A surface that mixes exposed nonpolar side chains with acidic groups poses a double problem: a binder must cover the former without stripping the latter of water and leaving them unpaired. The site here, on an agglutinin C-terminal domain-containing protein from a Poribacteria bacterium, was of this kind. All structures and binding effects described below came from prediction, not experiment.

Target sequence: MPKVKYWDVWRSVRDTKQQFSNRQVQDALKASGLSKLQGLPLDNTYWGVSLETWQLILAYNGTDKKRYVKDTFDCDNFAILFAGSVADKFSINGAGIVIDYSGGHAYSALLVATENGLAFATIEPQNDQFVIKMDGMYDAEFGFIMLA

Starting design, a 93-residue minibinder: SDEEKIERFERFIERASRRLERLYRRYLRAERSPSPEAEREVERLRKQMRDIVRAMRRAAVEIEEVVDDPERFRALMQLIFRAFLRMGRRKAQ

Modelled complex:
Amino acid sequence: MPKVKYWDVWRSVRDTKQQFSNRQVQDALKASGLSKLQGLPLDNTYWGVSLETWQLILAYNGTDKKRYVKDTFDCDNFAILFAGSVADKFSINGAGIVIDYSGGHAYSALLVATENGLAFATIEPQNDQFVIKMDGMYDAEFGFIMLA
Amino acid sequence: SDEEKIERFERFIERASRRLERLYRRYLRAERSPSPEAEREVERLRKQMRDIVRAMRRAAVEIEEVVDDPERFRALMQLIFRAFLRMGRRKAQ
Repeated sequence: MPKVKYWDVWRSVRDTKQQFSNRQVQDALKASGLSKLQGLPLDNTYWGVSLETWQLILAYNGTDKKRYVKDTFDCDNFAILFAGSVADKFSINGAGIVIDYSGGHAYSALLVATENGLAFATIEPQNDQFVIKMDGMYDAEFGFIMLA
Repeated sequence: SDEEKIERFERFIERASRRLERLYRRYLRAERSPSPEAEREVERLRKQMRDIVRAMRRAAVEIEEVVDDPERFRALMQLIFRAFLRMGRRKAQ
């Protein structure tokens, strides 16, 4: 497949980003499959992008991280690095980090701007890749989500 | 050198973890109070925690470029993960 270019992703971010308040993020968490987690939205203002834009961001991030091959790359490392990379490259604070205490795992939760408002998606491993799932939120009973 | 960068990373994460726990404990106490003074304290503490979390994430991105050994890289990332784990366990006072 053609390599995803930074500038094309940047334009998609520009064209689909929407601003949300801290209150809107808190309300969306309570309405989501992440509602049992303690929410830590640490910013006053958040940027979400469309699901399509998140998919472009993920594809771009994958082409830049080829030196860490399948057997050594896990969800915990990915969640932390992805949040950092997205903030650095696209100035988007919408990639959150979930800490799930029951399994000792971390994963990504994403602020998705939809036509009906703010929603969440997760990034999960599948077939030695990471994929974005709108309906794939974990039924985490114990943990927290941090958005900065 | 690369080893100096790794040692600096380890010290930074250890220090950041301790401060994050202290700030979160104060945040939880302040969040219980309905006063305008407590609301300003909550806002200030959120900003301080945000700055630390952002610095820790930036450090992760930077150290990825330094460490070639995947198992060593995983061990370094576990320091950040455990810091977040410890922070979140401080839910209430």

In the starting model, binder helix 1 touched target Leu40. Helix 2 ran from target Leu42 and Asp43, past the terminal Ala148, to the helix bearing Ile80 and Gly84. Helix 3 met target Asn77, Ile99, Tyr101, Phe144 and Met146. All substitutions were made in the binder.

## Trial 1: positions 50 and 89

Arg50Tyr/Arg89Leu was predicted to weaken binding greatly relative to the starting design. In helix 2, Arg50 had formed a salt bridge with target Asp43, and in helix 3, Arg89 had touched target Tyr101 and shared a backbone hydrogen bond with it. Tyrosine cannot supply that ion pair, a plausible cost, but the variant could not be placed reliably, so its contacts were unknown.

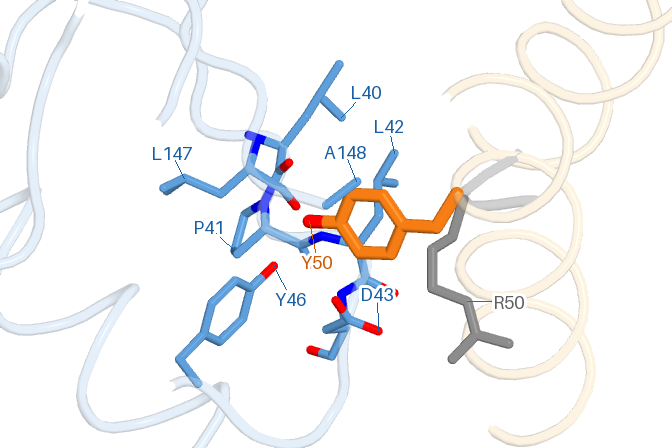
Arg50Tyr near target Leu42, Asp43 and Ala148, with the variant laid onto the earlier pose (old side chain gray, new one orange, target residues blue). In every panel, a dashed line is a polar contact in that particular model; the discussion ignores those that don't recur across predictions.

## Trial 2: positions 89 and 92

With Arg89Glu/Ala92Leu, the modelled interaction became stronger. Glu89 preserved the contacts with target Tyr101 despite the reversed charge. At the end of helix 3, Ala92 had lacked a steady partner, whereas Leu92 reached target Tyr101, Phe142 and Gly143. Covering these aromatic rings probably helped, although neither substitution was tested alone. The pair was carried forward.

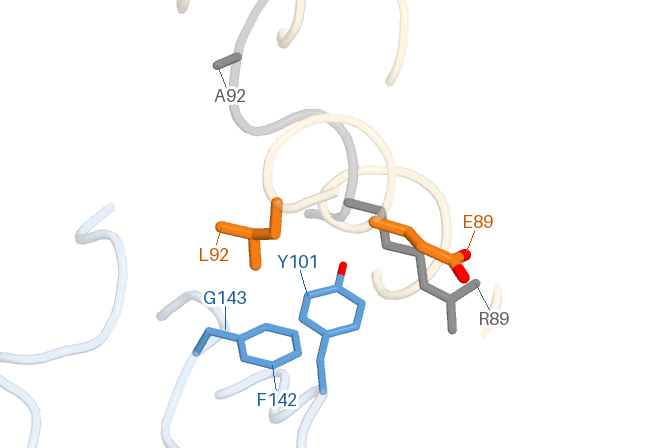
Ala92Leu and Arg89Glu beside target Tyr101, Phe142 and Gly143, with the old binder laid onto the new pose.

## Trial 3: positions 57 and 85

Arg57Leu/Leu85Thr scored above the running best and replaced it. In helix 2, Arg57 had lain against target Ala83 and Gly84 and hydrogen-bonded to the Ala148 backbone. Leu57 instead met target Ile80 and Ala83, a nonpolar patch that may suit hydrocarbon better than charge. In helix 3, Thr85 gave up target Ile99 but retained the contacts with Tyr101.

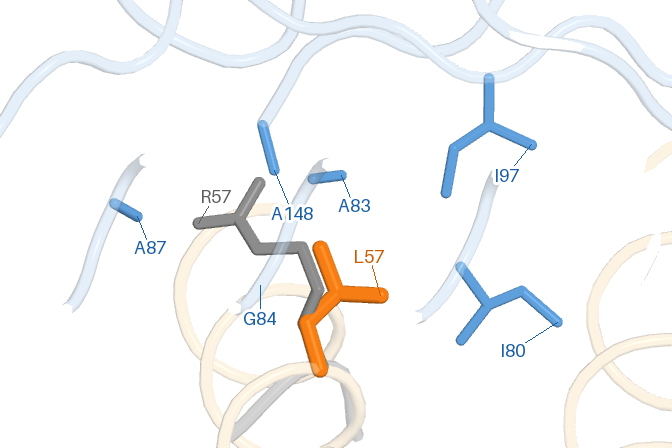
Arg57Leu among target Ile80, Ala83, Gly84 and Ala148.

## Trial 4: positions 57 and 77

Leu57Val/Met77Asn was expected to be a weaker binder and was discarded. Val57 still touched target Ile80 and Ala83. In helix 3, the new asparagine added hydrogen bonds to target Asn77, which methionine had simply rested against. The contacts did not explain the decline, though smaller side chains may have buried less nonpolar surface.

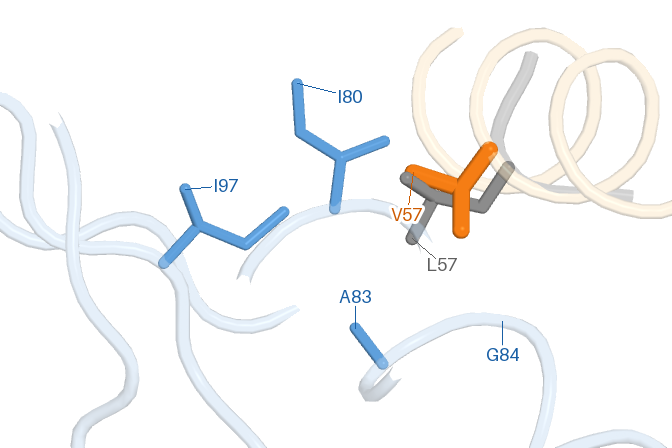
Leu57Val beside target Ile80 and Ala83.

## Trial 5: positions 65 and 81

Glu65Pro/Phe81Met left predicted binding about the same, and the running best stood. Proline removed a helix 2 salt bridge with target Lys66. In helix 3, Met81 kept target Asp76 and Ala106 but exchanged Ile99 and His105 for Ile80. A flexible nonpolar chain could apparently stand in for the ring.

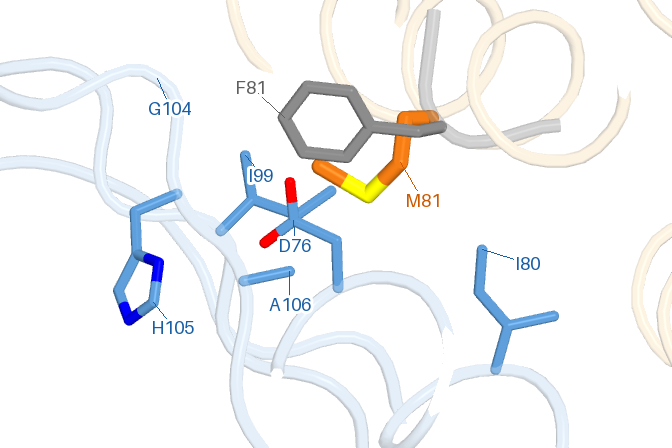
Phe81Met among target Asp76, Ile80, Ile99, His105 and Ala106.

## Trial 6: positions 54 and 92

Arg54Phe/Leu92Asn was far inferior by the score and was not kept. From helix 2, Arg54 had paired with target Asp43 and hydrogen-bonded to the Ala148 backbone. Phenylalanine could do neither and touched target Ala87 instead. Polar Asn92 retained target Phe142 but lost Tyr101, so either substitution could have been costly.

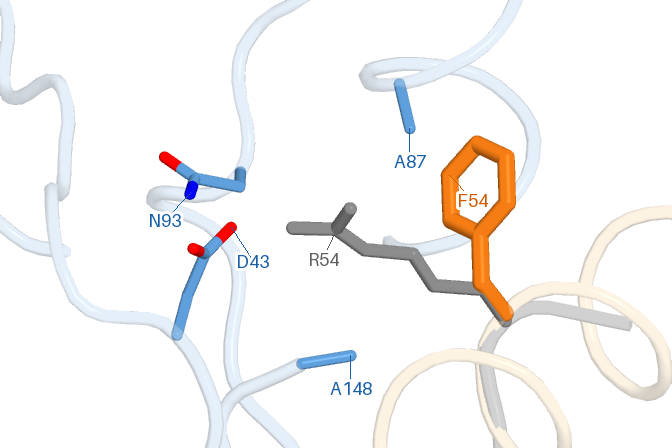
Arg54Phe near target Asp43, Ala87 and Ala148.

## Trial 7: positions 49 and 74

The modelled interaction became much weaker with Met49Lys/Arg74Met, which was dropped. In helix 2, Lys49 still met target Leu42, but brought a charge to a nonpolar contact. In helix 3, Arg74 had only grazed target Asp74 and Asn77, and Met74 lay against the aspartate without complementing its charge. The pose shifted, and binder Tyr24 lost target Leu40.

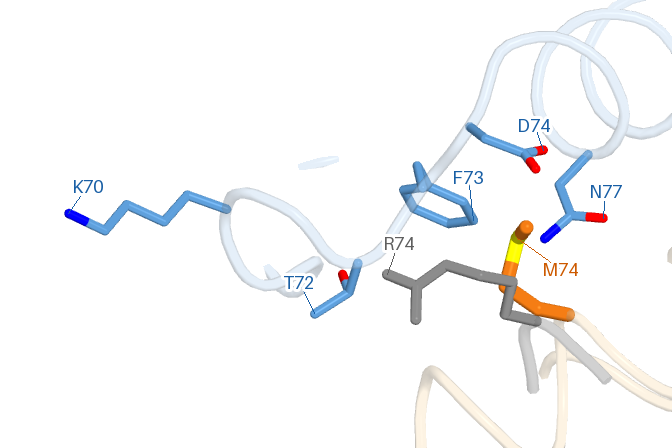
Arg74Met near target Thr72, Asp74 and Asn77.

## Trial 8: positions 49 and 74

Met49Phe/Arg74Thr scored far below the running best. Phe49 reached target Met146 as well as Leu42, and Thr74 hydrogen-bonded to the target Thr72 backbone. However, binder Tyr24 again lost target Leu40, and binder Leu57 lost target Ile80. A rigid ring at position 49 may have disturbed the surrounding fit.

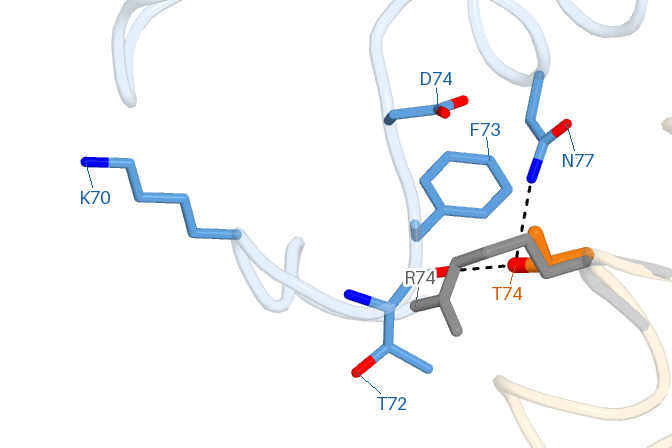
Arg74Thr near target Thr72, Asp74 and Asn77.

## Trial 9: positions 74 and 92

Arg74Gln/Leu92Met scored level with the running best and was not adopted. Gln74 hydrogen-bonded to target Asp74, while Met92 covered target Tyr101 and Phe142 as leucine had. Arginine thus seemed dispensable at position 74, which cast suspicion on position 49 in the two preceding trials without isolating it.

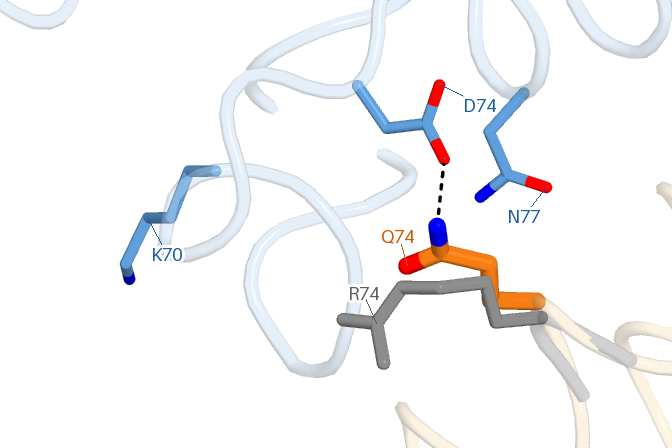
Arg74Gln near target Lys70, Asp74 and Asn77.

## Trial 10: positions 46 and 89

Arg46Phe/Glu89Asp was expected to be a much weaker binder and was rejected. In helix 2, Phe46 kept target Leu42 and added Leu40, but lost arginine's hydrogen bond to Asn44. The shorter Asp89 no longer held target Tyr101, and binder Phe84 lost target Met146. These scattered losses suggested a poorer overall fit.

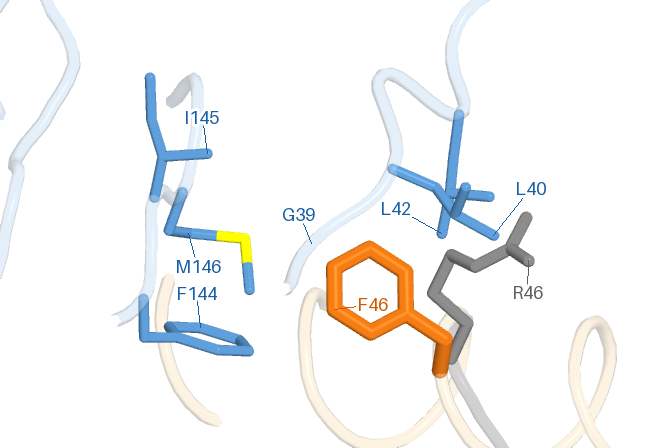
Arg46Phe near target Leu40, Leu42 and Met146, with the old binder laid onto the new pose.

## Trial 11: positions 64 and 70

After Glu64Ile/Pro70Ser, the modelled interaction was essentially unchanged, as was the running best. Late in helix 2, Ile64 still touched target Arg67 and Leu81 but lacked glutamate's salt bridge to the arginine. Neither residue at position 70, in helix 3, had a steady partner. The ion pair may have been worth little, as is common where water competes.

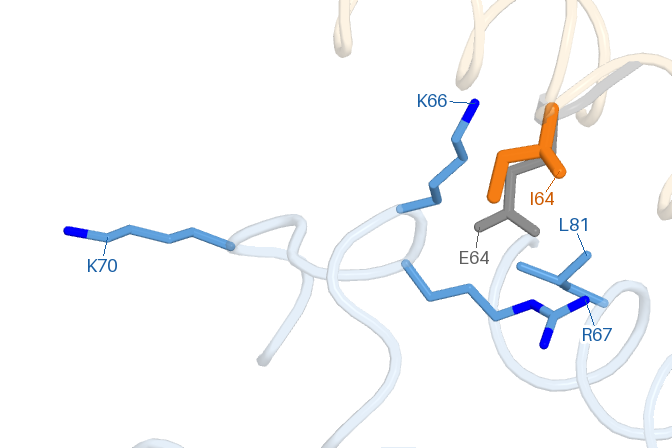
Glu64Ile near target Lys66, Arg67 and Leu81.

## Trial 12: positions 57 and 77

Leu57Arg/Met77Leu was predicted to weaken binding and was set aside. The restored Arg57 regained its hydrogen bond to the target Ala148 backbone but left target Ile80. Leu77 rested against target Asn77 much as methionine had. The recovered hydrogen bond may not have repaid the loss of nonpolar contact.

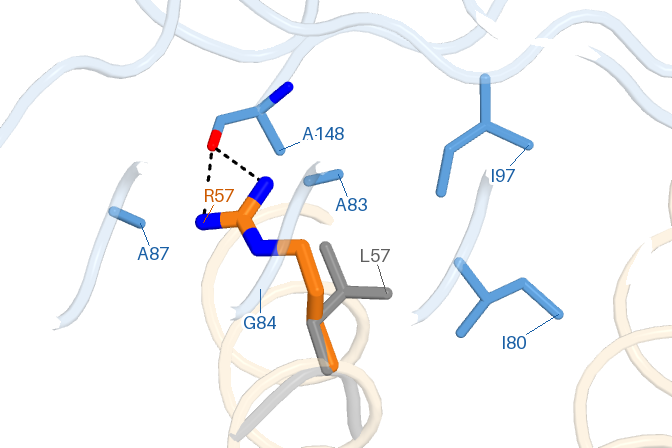
Leu57Arg among target Ile80, Ala83, Gly84 and Ala148.

## Trial 13: positions 77 and 91

Met77Leu/Lys91Ala was superior by the score and became the running best. Leu77 stayed against target Asn77, and in the same helix Ala91 gave up lysine's faint contact with target Gln38. Binder Arg74 gained a backbone hydrogen bond with target Asn77, and binder Phe84 met target Ile80, suggesting a better seating of helix 3. Because Met77Leu was shared with trial 12, Arg57 was the likelier liability there.

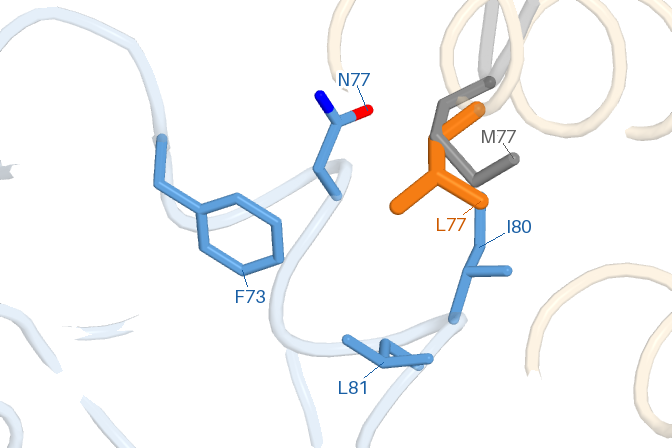
Met77Leu near target Asn77, Ile80 and Leu81.

## Trial 14: positions 46 and 81

Arg46Met/Phe81Val had no clear effect on predicted binding and was not retained. Met46 maintained the contact with target Leu42. Val81 kept target Asp76 and exchanged His105 and Ala106 for Ile80, another sign that this position accepted nonpolar side chains of different sizes.

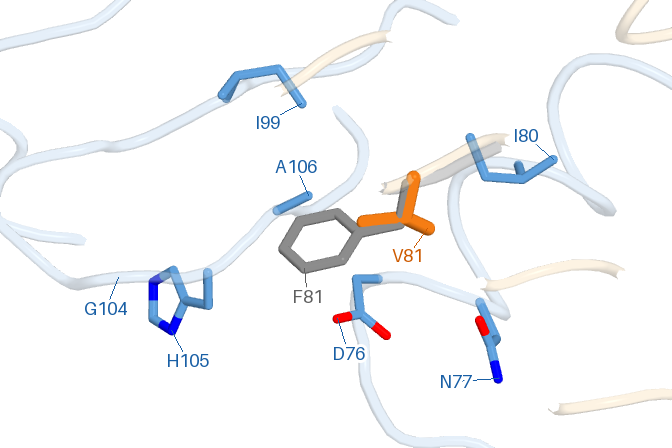
Phe81Val among target Asp76, Ile80, His105 and Ala106.

## Trial 15: positions 50 and 70

Arg50Phe/Pro70Arg scored below the running best. Phe50 lay against target Leu42, Asp43 and Ala148, and Arg70 made fuller contact with target Val69 than proline had. Yet target Asp43 lost its salt bridges with both position 50 and binder Arg54. Leaving this carboxylate unpaired beside a ring probably outweighed the added contact.

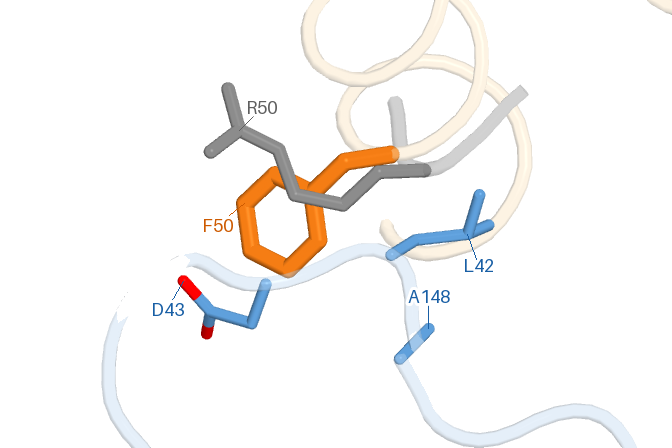
Arg50Phe beside target Leu42, Asp43 and Ala148.

## Trial 16: positions 78 and 81

Gln78Asn/Phe81Met was about equal by the score, so the running best remained. In helix 3, the shorter Asn78 lost glutamine's hydrogen bond to target Asn77. Met81 traded target His105 for Ile80 while keeping Asp76 and Ala106. Neither the hydrogen bond nor the ring appeared essential.

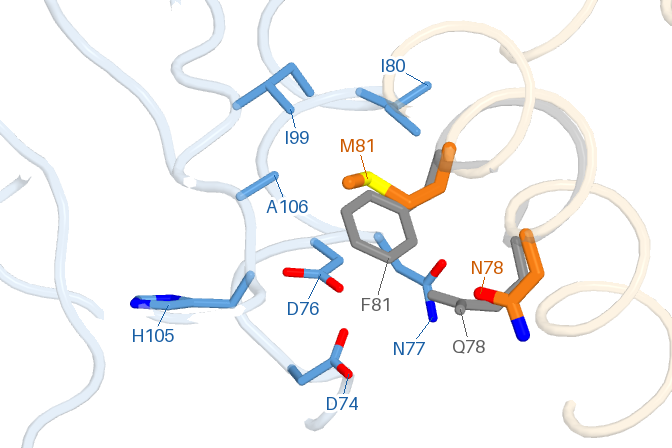
Phe81Met and Gln78Asn near target Asp76, Asn77, Ile80 and His105.

## Trial 17: positions 50 and 60

Arg50His/Ala60Glu made the modelled interaction much weaker and was discarded. His50, probably neutral, offered target Asp43 a hydrogen bond in place of a salt bridge, and binder Arg54 lost its bonds to target Asp43 and Ala148. Farther along helix 2, Glu60 pressed a carboxylate against target Ile80 and Leu81, which alanine had only brushed. Both changes plausibly left charges poorly satisfied.

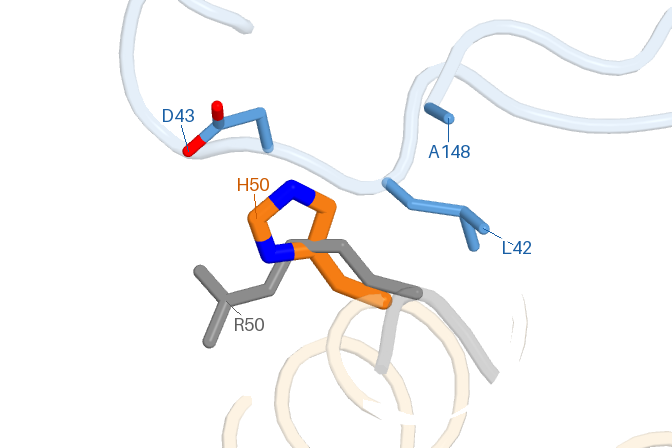
Arg50His beside target Leu42, Asp43 and Ala148.

## Trial 18: positions 46 and 71

With Arg46Gln/Glu71Leu, predicted binding held steady, and the pair was not carried forward. Gln46 kept target Leu42 and hydrogen-bonded to the target Pro41 backbone. In helix 3, Leu71 reached target Thr72, where glutamate had had no steady partner. These added contacts brought no evident net benefit.

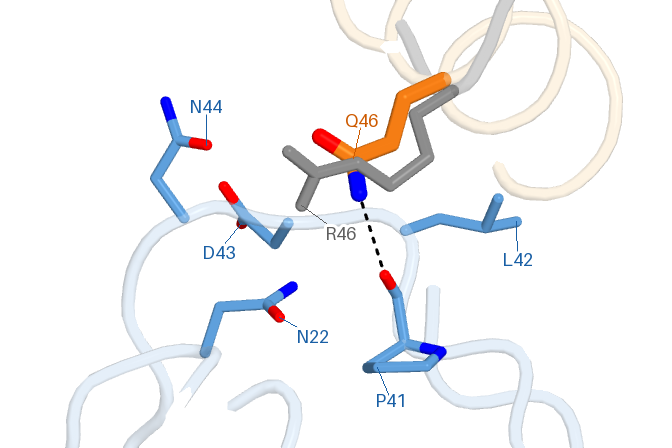
Arg46Gln near target Pro41, Leu42 and Asn44.

## The final design and its site

The best design was that of trial 13, carrying Arg57Leu/Met77Leu/Leu85Thr/Arg89Glu/Lys91Ala/Ala92Leu. It scored far above the starting design, and its interface was predicted with confidence.

Final sequence: SDEEKIERFERFIERASRRLERLYRRYLRAERSPSPEAEREVERLRKQMRDIVRAMLRAAVEIEEVVDDPERFRALLQLIFRAFTRMGERALQ

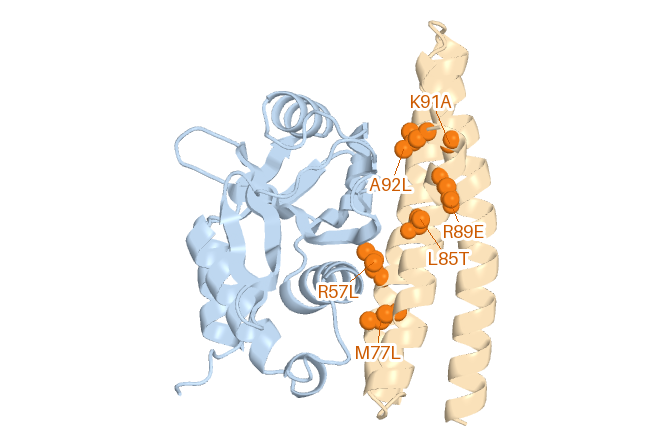
The whole final complex, with the target pale blue, the binder pale orange and side chains that differ from the start as orange spheres.

Because substitutions came in pairs, preferences at single positions remained inferences. The predictions favored arginines at binder positions 50 and 54, paired with target Asp43, and long nonpolar side chains over the hydrophobic patches: Met49 on target Leu42, Leu57 on target Ile80, and leucine or methionine at 92 beside target Phe142. They also favored Leu77 against target Asn77, together with Ala91. Binder Thr85, Gly88 and Glu89 held target Tyr101 through backbone hydrogen bonds. Binder Tyr24, Tyr27, Val53, Phe84 and Met87, never varied, covered target Leu40, Phe144 and Met146.

Binder position 81 accepted several nonpolar side chains, position 46 methionine or glutamine, and position 74 glutamine, while the salt bridges from positions 64 and 65 seemed expendable. The predictions argued against rings at 46, 49, 50 or 54, charge at 49, 57 or 60, and short polar side chains at 77, 89 or 92. Overall, they favored positive charge beside target Asp43 and well-fitted nonpolar side chains over the neighbouring hydrophobic surface.